# Reshaping a nanobody against a bacterial nuclear transport factor 2 family protein

The surface this nanobody covered on its target, a bacterial nuclear transport factor 2 family protein, combined a short stretch of strand and loop with the face of a helix. Aromatic and aliphatic side chains lay there among charged ones. All structures and outcomes described here were computed, and none was measured in an experiment.

Target sequence: MKAEELAKAWIEGWNAGRPDEIPLAENFVHKSPFGEVRGRSKYLEWVKPLAAENVTDLRVQRLMGSDQEAVIHFIMMTPNGPVDCCDWVVCNDGQISAIHSFYDASGLDTSG

Starting nanobody: EVQLVESGGGLVQAGGSLRLSCVASGITLSLYGTAWYRQPPGNERDWVATIPGNIPFYADSVKGRFTVSRDNAKNTLYLQMNSLEPEDTATYYCWDVEDDIWGQGTLVTVSS

In silico complex, binder last:
Amino acid sequence: MKAEELAKAWIEGWNAGRPDEIPLAENFVHKSPFGEVRGRSKYLEWVKPLAAENVTDLRVQRLMGSDQEAVIHFIMMTPNGPVDCCDWVVCNDGQISAIHSFYDASGLDTSG
Amino acid sequence: EVQLVESGGGLVQAGGSLRLSCVASGITLSLYGTAWYRQPPGNERDWVATIPGNIPFYADSVKGRFTVSRDNAKNTLYLQMNSLEPEDTATYYCWDVEDDIWGQGTLVTVSS
């Protein structure tokens, strides 16, 4: 799969509630504005309950990419409102090896 | 020296409330994500609540009854549990996903 197809599979897996079906590399890294998680199994344990019942409505706006990298812009519908997100997708050997997620948290309560 | 310590468990009658605390030492609790899980007697661990950044997500079985929160100044994750039912009886664990550290647990027993 090329990176654009993997980026679509990334969003579709979340929307279907089946993140374990996304072709993630064993050494997968997910980075967000809040930090990062390393390892496919740990990431899936973390997101599985979210994808099942909570984060199930990601609306793709724009997608661009090359053979090994893609950027996908989508709106994530959350209980606190829509969040405009951009994921940078890095791929190796038909698998996603990294996601770097960028989003604007200015509409969220950031109190500690 | 690095540890998560849960507290606040105990015996409570159905309909009652408890507030659990998870205090981190040796590390700063991850803003990427922290979570509460529970293990009922003789069963596997079940997801309860997750709070990436400051956005809480809940299992359907506890929505409206439990509230997860964090106090970054105290390096502490909280779980406010209201309207407790006998089915909530479990050992409750906190998890810092980025550092992959679990607490030792605090037992909650809800009697009818």

Residues are numbered sequentially along each chain, without an antibody numbering scheme. In the starting model, the binder's CDR1 lay against the target's His30 to Val37 stretch. CDR3 met the helix at Lys42, Glu45 and Trp46, while CDR2 and the framework covered its continuation toward Leu50 and Glu53. Each trial altered the running best, initially this starting design, and was compared with it.

## 1. p.Val97Met

Predicted affinity fell sharply with p.Val97Met in CDR3. Like valine, methionine packed against the target's Val37 and Trp46, and it added a backbone hydrogen bond with Lys42. However, the binder's Tyr32 lost its backbone bond with the target's Phe34 and its contact with Glu36, and the binder's Trp95 left the target's Glu45. The longer side chain probably displaced its neighbours.

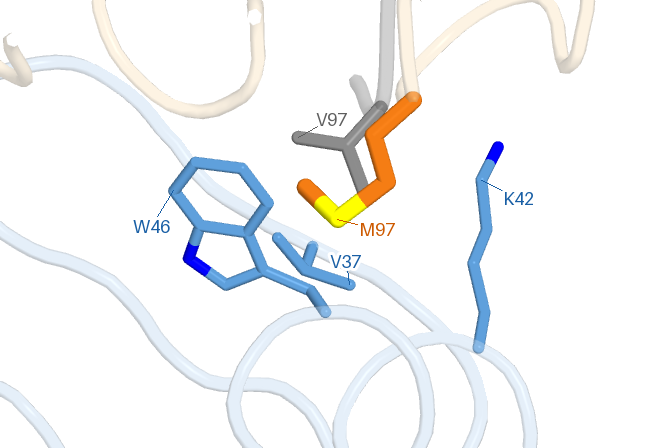
The p.Val97Met substitution beside the target's Val37, Lys42 and Trp46, with the old side chain in gray, the new one in orange and target residues in blue. Only one of the repeated predictions is pictured each time, with dashes for its possible hydrogen bonds; some don't hold up in repeat predictions, and the text doesn't count them.

## 2. p.Phe57Gln

In CDR2, p.Phe57Gln brought a steep fall in predicted affinity. Phenylalanine had rested on the target's Leu50, Asn54 and Val55. The variant could not be placed reliably, so its contacts were unknown, but a polar amide was plausibly a poor replacement for a ring on this largely nonpolar patch.

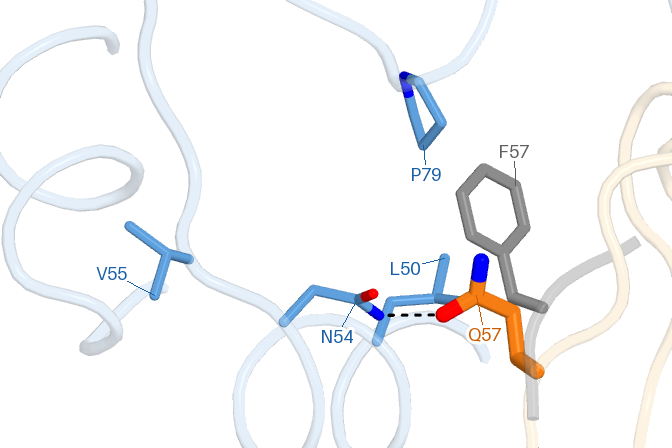
The p.Phe57Gln substitution with the target's Leu50, Asn54, Val55 and Pro79.

## 3. p.Ile55Thr

With p.Ile55Thr, also in CDR2, predicted affinity fell a long way. Isoleucine had packed against the target's Leu108. Threonine is smaller and more polar, which may have weakened that hydrophobic contact, although the variant's position on the target was too uncertain to check.

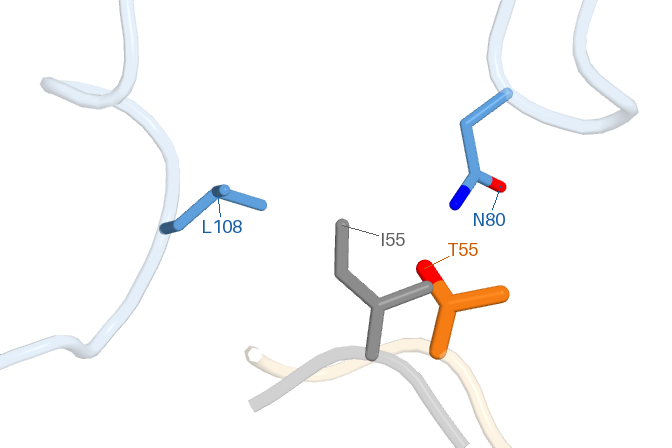
The p.Ile55Thr substitution near the target's Asn80 and Leu108.

## 4. p.Gly53Tyr

The CDR2 substitution p.Gly53Tyr made predicted affinity fall heavily. Glycine had only grazed the target's Phe34, whereas tyrosine packed against Ser32, Phe34 and Tyr103. Meanwhile, the binder's Tyr32 lost its backbone bond with Phe34. Accommodating the ring seemed to cost more than its new contacts returned.

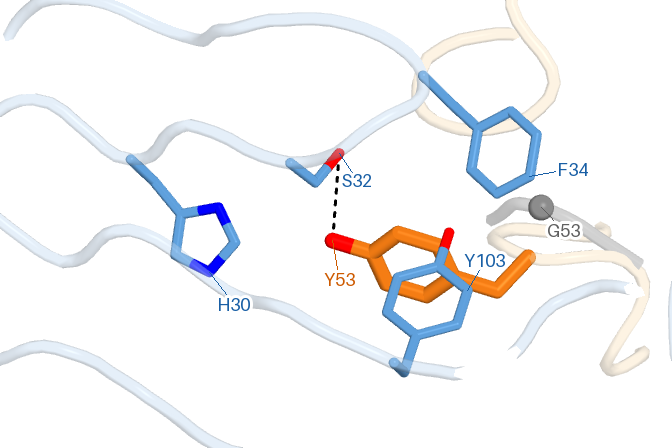
The p.Gly53Tyr substitution among the target's His30, Ser32, Phe34 and Tyr103, with the old binder laid onto the new pose.

## 5. p.Glu98Pro

A large fall in predicted affinity followed p.Glu98Pro in CDR3. Glutamate had packed on the target's Glu36 and made a backbone hydrogen bond with Lys42. No dependable binding arrangement emerged for the variant. Proline removes the long polar side chain and restricts the backbone, and either effect could have mattered.

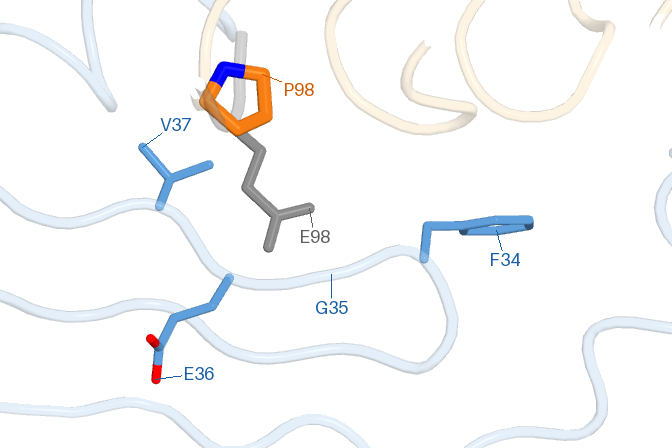
The p.Glu98Pro substitution beside the target's Phe34, Gly35, Glu36 and Val37.

## 6. p.Glu98Gly

At the same position, p.Glu98Gly also sent predicted affinity far down. Glycine gave up the packing on the target's Glu36 and the bond with Lys42, which it now only brushed. Since both a rigid and a flexible replacement fared badly, the glutamate side chain itself probably helped seat CDR3.

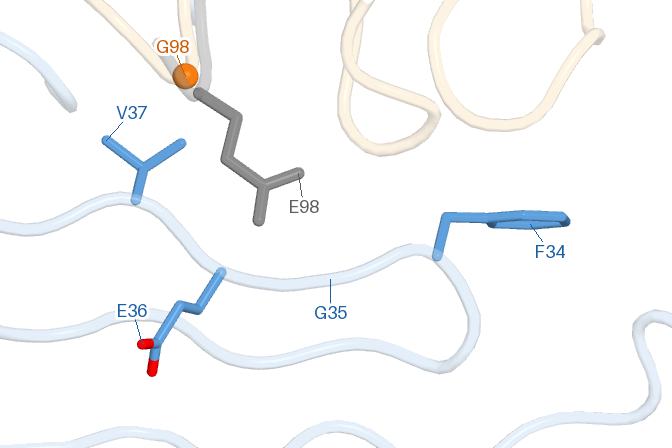
The p.Glu98Gly substitution alongside the target's Phe34 to Val37 stretch.

## 7. p.Pro52Glu

Predicted affinity rose with p.Pro52Glu in CDR2. Proline had scarcely reached the target's Trp46, but glutamate formed a hydrogen bond with it. Tryptophan's ring NH is a donor well suited to a carboxylate.

Elsewhere, the binder's Ala35 gained packing on the target's Trp46, the binder's Trp47 reached the target's Leu50, and the binder's Glu98 bonded to the backbone of the target's Glu36. The gain may therefore have reflected a closer overall fit as well as the new bond. This variant became the running best.

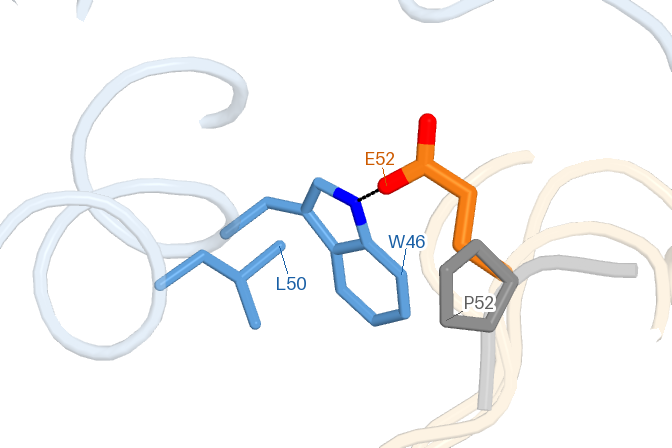
The p.Pro52Glu substitution with the target's Trp46 and Leu50.

## 8. p.Phe57Val + p.Val97Ile

Pairing p.Phe57Val in CDR2 with p.Val97Ile in CDR3 caused predicted affinity to fall. Val57 kept the target's Leu50 but lost Asn54 and Val55. Ile97 still packed on the target's Val37, Lys42 and Trp46, but lacked the backbone bond with Lys42 that valine made in the running best. The binder's Glu52 also lost its bond to Trp46. Neither substitution was tested alone, so their shares of the loss were unknown.

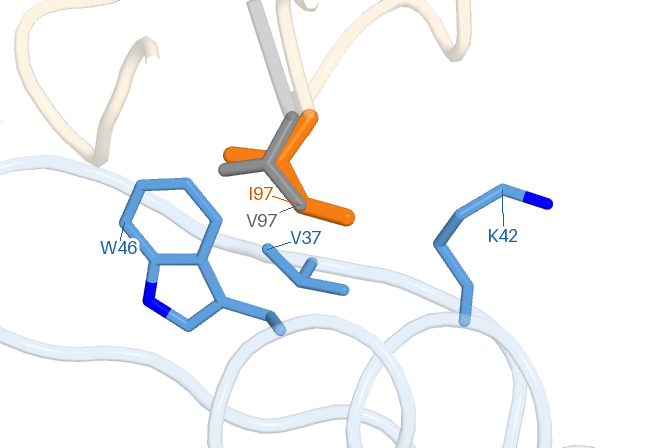
The p.Val97Ile substitution beside the target's Val37, Lys42 and Trp46.

## 9. p.Gly53Ser + p.Asn54Leu

The adjacent CDR2 substitutions p.Gly53Ser + p.Asn54Leu produced a rise in predicted affinity. Where glycine had hardly touched the target, serine packed on Phe34 and hydrogen-bonded to Tyr103. The binder's residue 54 exchanged contacts with the target's Leu108 and Asp109 for Phe34 and Thr110.

A small hydroxyl-bearing residue and a hydrophobic neighbour plausibly covered the Phe34 ring better, though neither could be credited separately. Both were carried forward with Glu52 in the new running best.

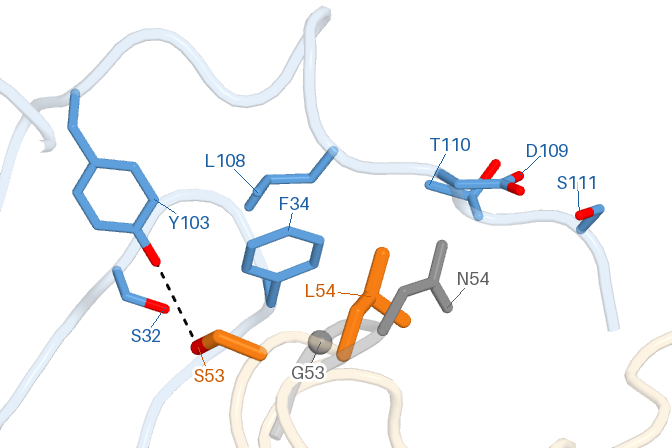
The p.Gly53Ser + p.Asn54Leu pair with target residues including Phe34, Tyr103, Leu108, Asp109 and Thr110.

## 10. p.Ser53Met

Predicted affinity fell steeply when p.Ser53Met was introduced. Methionine packed against the target's Met76 and Tyr103, but gave up serine's contact with Phe34 and its hydrogen bond. Together with the earlier tyrosine variant, this suggested that position 53 suited a small residue, even though larger ones could find partners.

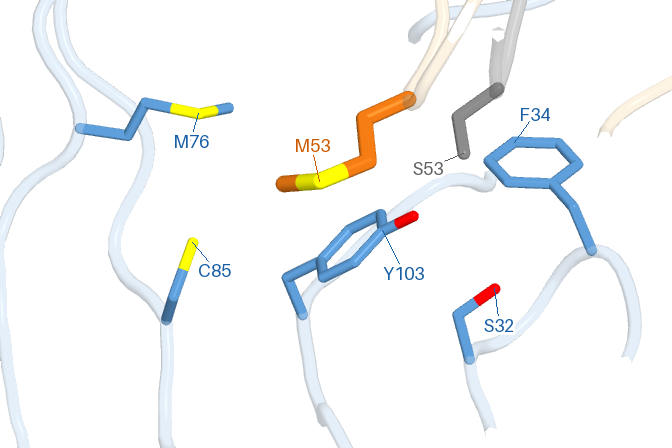
The p.Ser53Met substitution among the target's Ser32, Phe34, Met76, Cys85 and Tyr103.

## 11. p.Tyr32Asn

In CDR1, p.Tyr32Asn led to a large fall in predicted affinity. Tyrosine had hydrogen-bonded to the target's His30, packed on His30, Gly35, Glu36, Val37 and Trp46, and paired its backbone with that of Phe34. Asparagine touched only Phe34 and Gly35 and bonded to the Glu36 backbone, while the binder's Glu98 lost its hold on Gly35 and Glu36. The short amide apparently could not span the site.

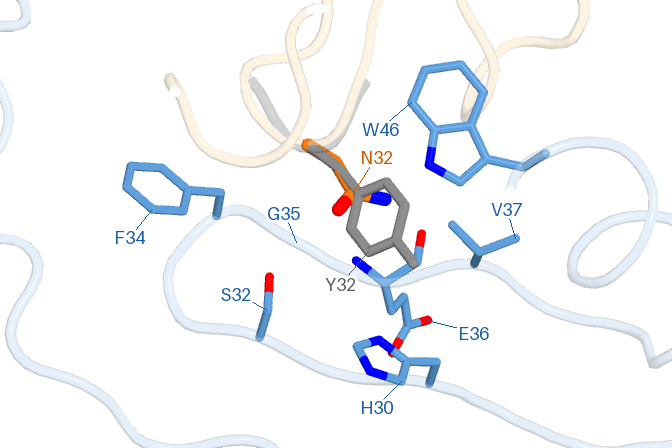
The p.Tyr32Asn substitution with the target's His30, Phe34, Gly35, Glu36, Val37 and Trp46.

## 12. p.Val97Leu

Although chemically conservative, p.Val97Leu made predicted affinity fall markedly. Leucine kept valine's contacts with the target's Val37, Lys42 and Trp46. As with methionine, the losses appeared nearby: the binder's Tyr32 lost its backbone bond with the target's Phe34, and the binder's Glu98 stopped packing on Gly35 and Glu36. This space seemed to fit valine with little room to spare.

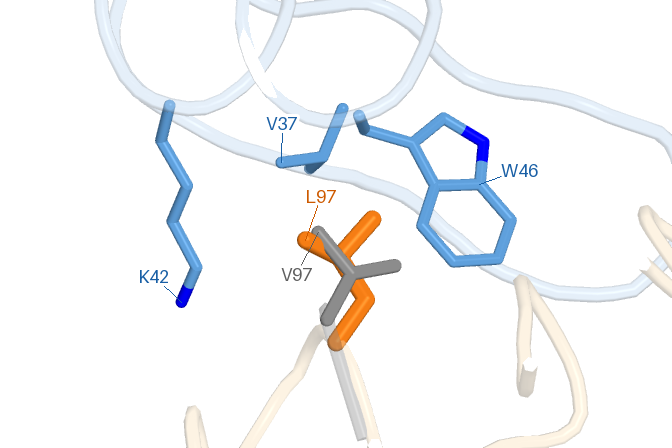
The p.Val97Leu substitution against the target's Val37, Lys42 and Trp46.

## 13. p.Tyr32Ile + p.Thr34Val

With p.Tyr32Ile + p.Thr34Val, both in CDR1, predicted affinity fell sharply. Isoleucine packed along the target's Phe34 to Val37, but lacked tyrosine's hydrogen bonds and its reach to His30 and Trp46. Val34, like threonine, only skimmed the target's Trp46. The binder's Glu52 and Ser53 also lost their bonds to the target's Trp46 and Tyr103. Removing tyrosine was the likelier cause, although the pairing left that unproven.

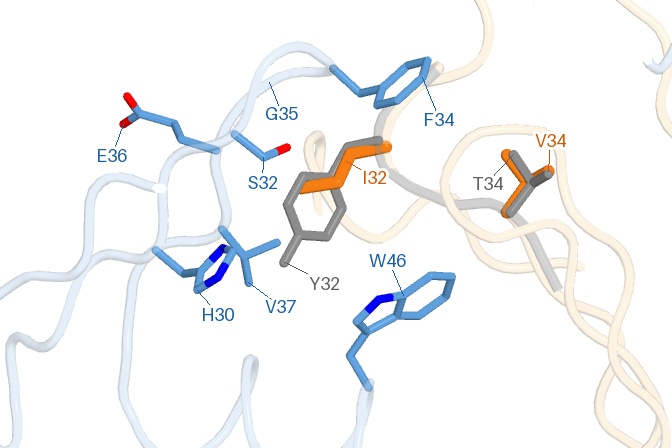
The p.Tyr32Ile + p.Thr34Val pair with the target's His30, Phe34, Val37 and Trp46.

## 14. p.Tyr32Gln

The p.Tyr32Gln variant showed a pronounced fall in predicted affinity. Glutamine preserved the backbone bond with the target's Phe34, packed on Gly35 and Val37, and hydrogen-bonded to Ser32, so the backbone bond alone was not enough. Every replacement for tyrosine had lost the target's His30 and Trp46, suggesting that its ring and hydroxyl mattered for bridging strand and helix.

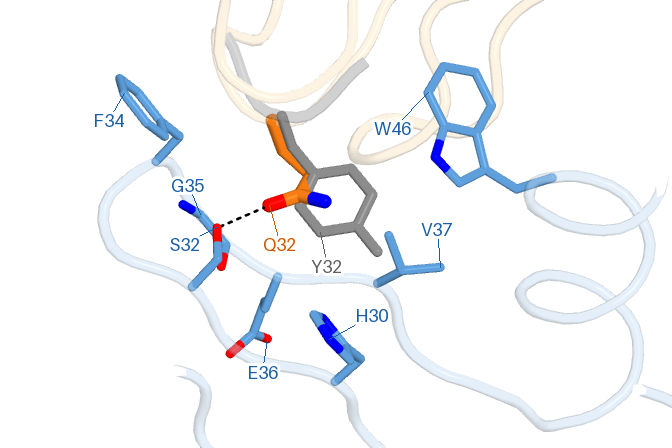
The p.Tyr32Gln substitution near the target's His30, Ser32, Phe34, Gly35, Val37 and Trp46.

## 15. p.Tyr58Glu

For p.Tyr58Glu in CDR2, predicted affinity rose. Tyrosine had only brushed the target's Asn54, and glutamate was similarly marginal beside the target's Glu53. The binder's Trp95 gained packing on the target's Lys42, while the binder's Ser53 lost its bond to Tyr103, which was evidently dispensable. These contacts did not clearly explain the gain. Glu58 joined the running best.

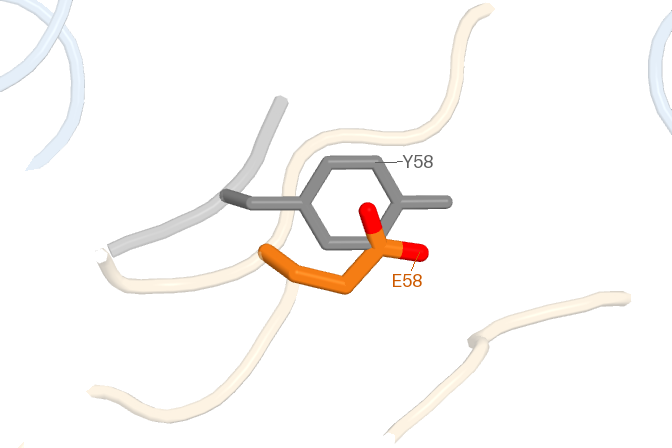
The p.Tyr58Glu substitution, with no target residue close enough to be drawn.

## 16. p.Asp100Arg

Reversing a CDR3 charge with p.Asp100Arg was followed by a steep fall in predicted affinity. Aspartate had rested against the target's positively charged Lys42. Arginine may have been repelled there, but the variant's modelled placement was too doubtful to confirm this.

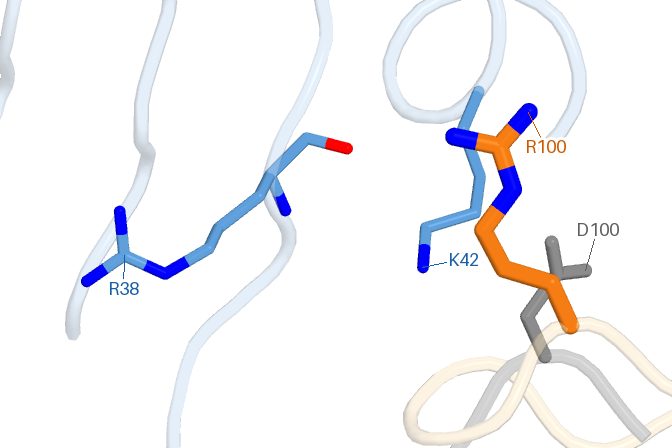
The p.Asp100Arg substitution near the target's Arg38 and Lys42, with the variant laid onto the earlier design's pose.

## 17. p.Thr34Asn

Predicted affinity stayed about level with p.Thr34Asn in CDR1. Both threonine and asparagine made only glancing contact with the target's Trp46, so exchanging these small polar residues probably altered little. The running best kept threonine.

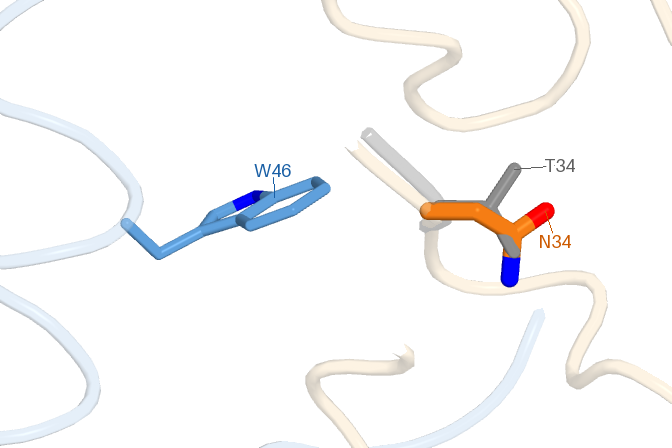
The p.Thr34Asn substitution beside the target's Trp46.

## The resulting design

The best design overall came from trial 15 and carried p.Pro52Glu + p.Gly53Ser + p.Asn54Leu + p.Tyr58Glu, all in CDR2. Its predicted affinity was far above that of the starting nanobody, and its interface was modelled with confidence.

Final nanobody: EVQLVESGGGLVQAGGSLRLSCVASGITLSLYGTAWYRQPPGNERDWVATIESLIPFEADSVKGRFTVSRDNAKNTLYLQMNSLEPEDTATYYCWDVEDDIWGQGTLVTVSS

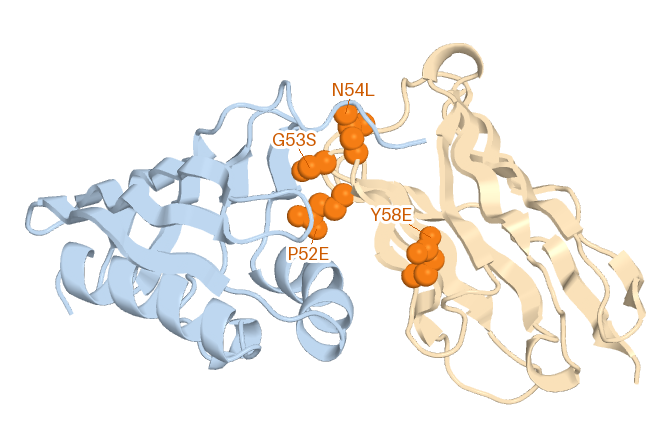
The whole final complex, with the target in pale blue, the binder in pale orange and the side chains that differ from the start as orange spheres.

## What this target wants from a binder

The predictions favored a binder that surrounded the target's Trp46 and Phe34. Tyrosine at binder position 32 linked the two, while also hydrogen-bonding to the target's His30. Glutamate at 52 supplied a hydrogen-bond partner for Trp46. A small serine at 53 and a hydrophobic leucine at 54, favored as a pair, joined the binder's Leu31 in covering Phe34.

In CDR3, the models preferred compact valine at 97, glutamate at 98 against the target's Gly35 and Glu36, and aspartate at 100 beside the target's Lys42. In CDR2, they favored keeping nonpolar Ile55 and aromatic Phe57, the latter over the target's Leu50. Glutamate was preferred to tyrosine at 58 for unclear reasons. The binder's Trp47, Thr50 and Trp95 also packed along the helix, but were never varied.

The predictions argued against bulk at binder positions 53 and 97, nonaromatic replacements for Tyr32, polar residues at 55 and 57, glycine or proline at 98, and a positive charge at 100. New contacts were favored chiefly when the established ones around the target's Phe34 and Trp46 survived.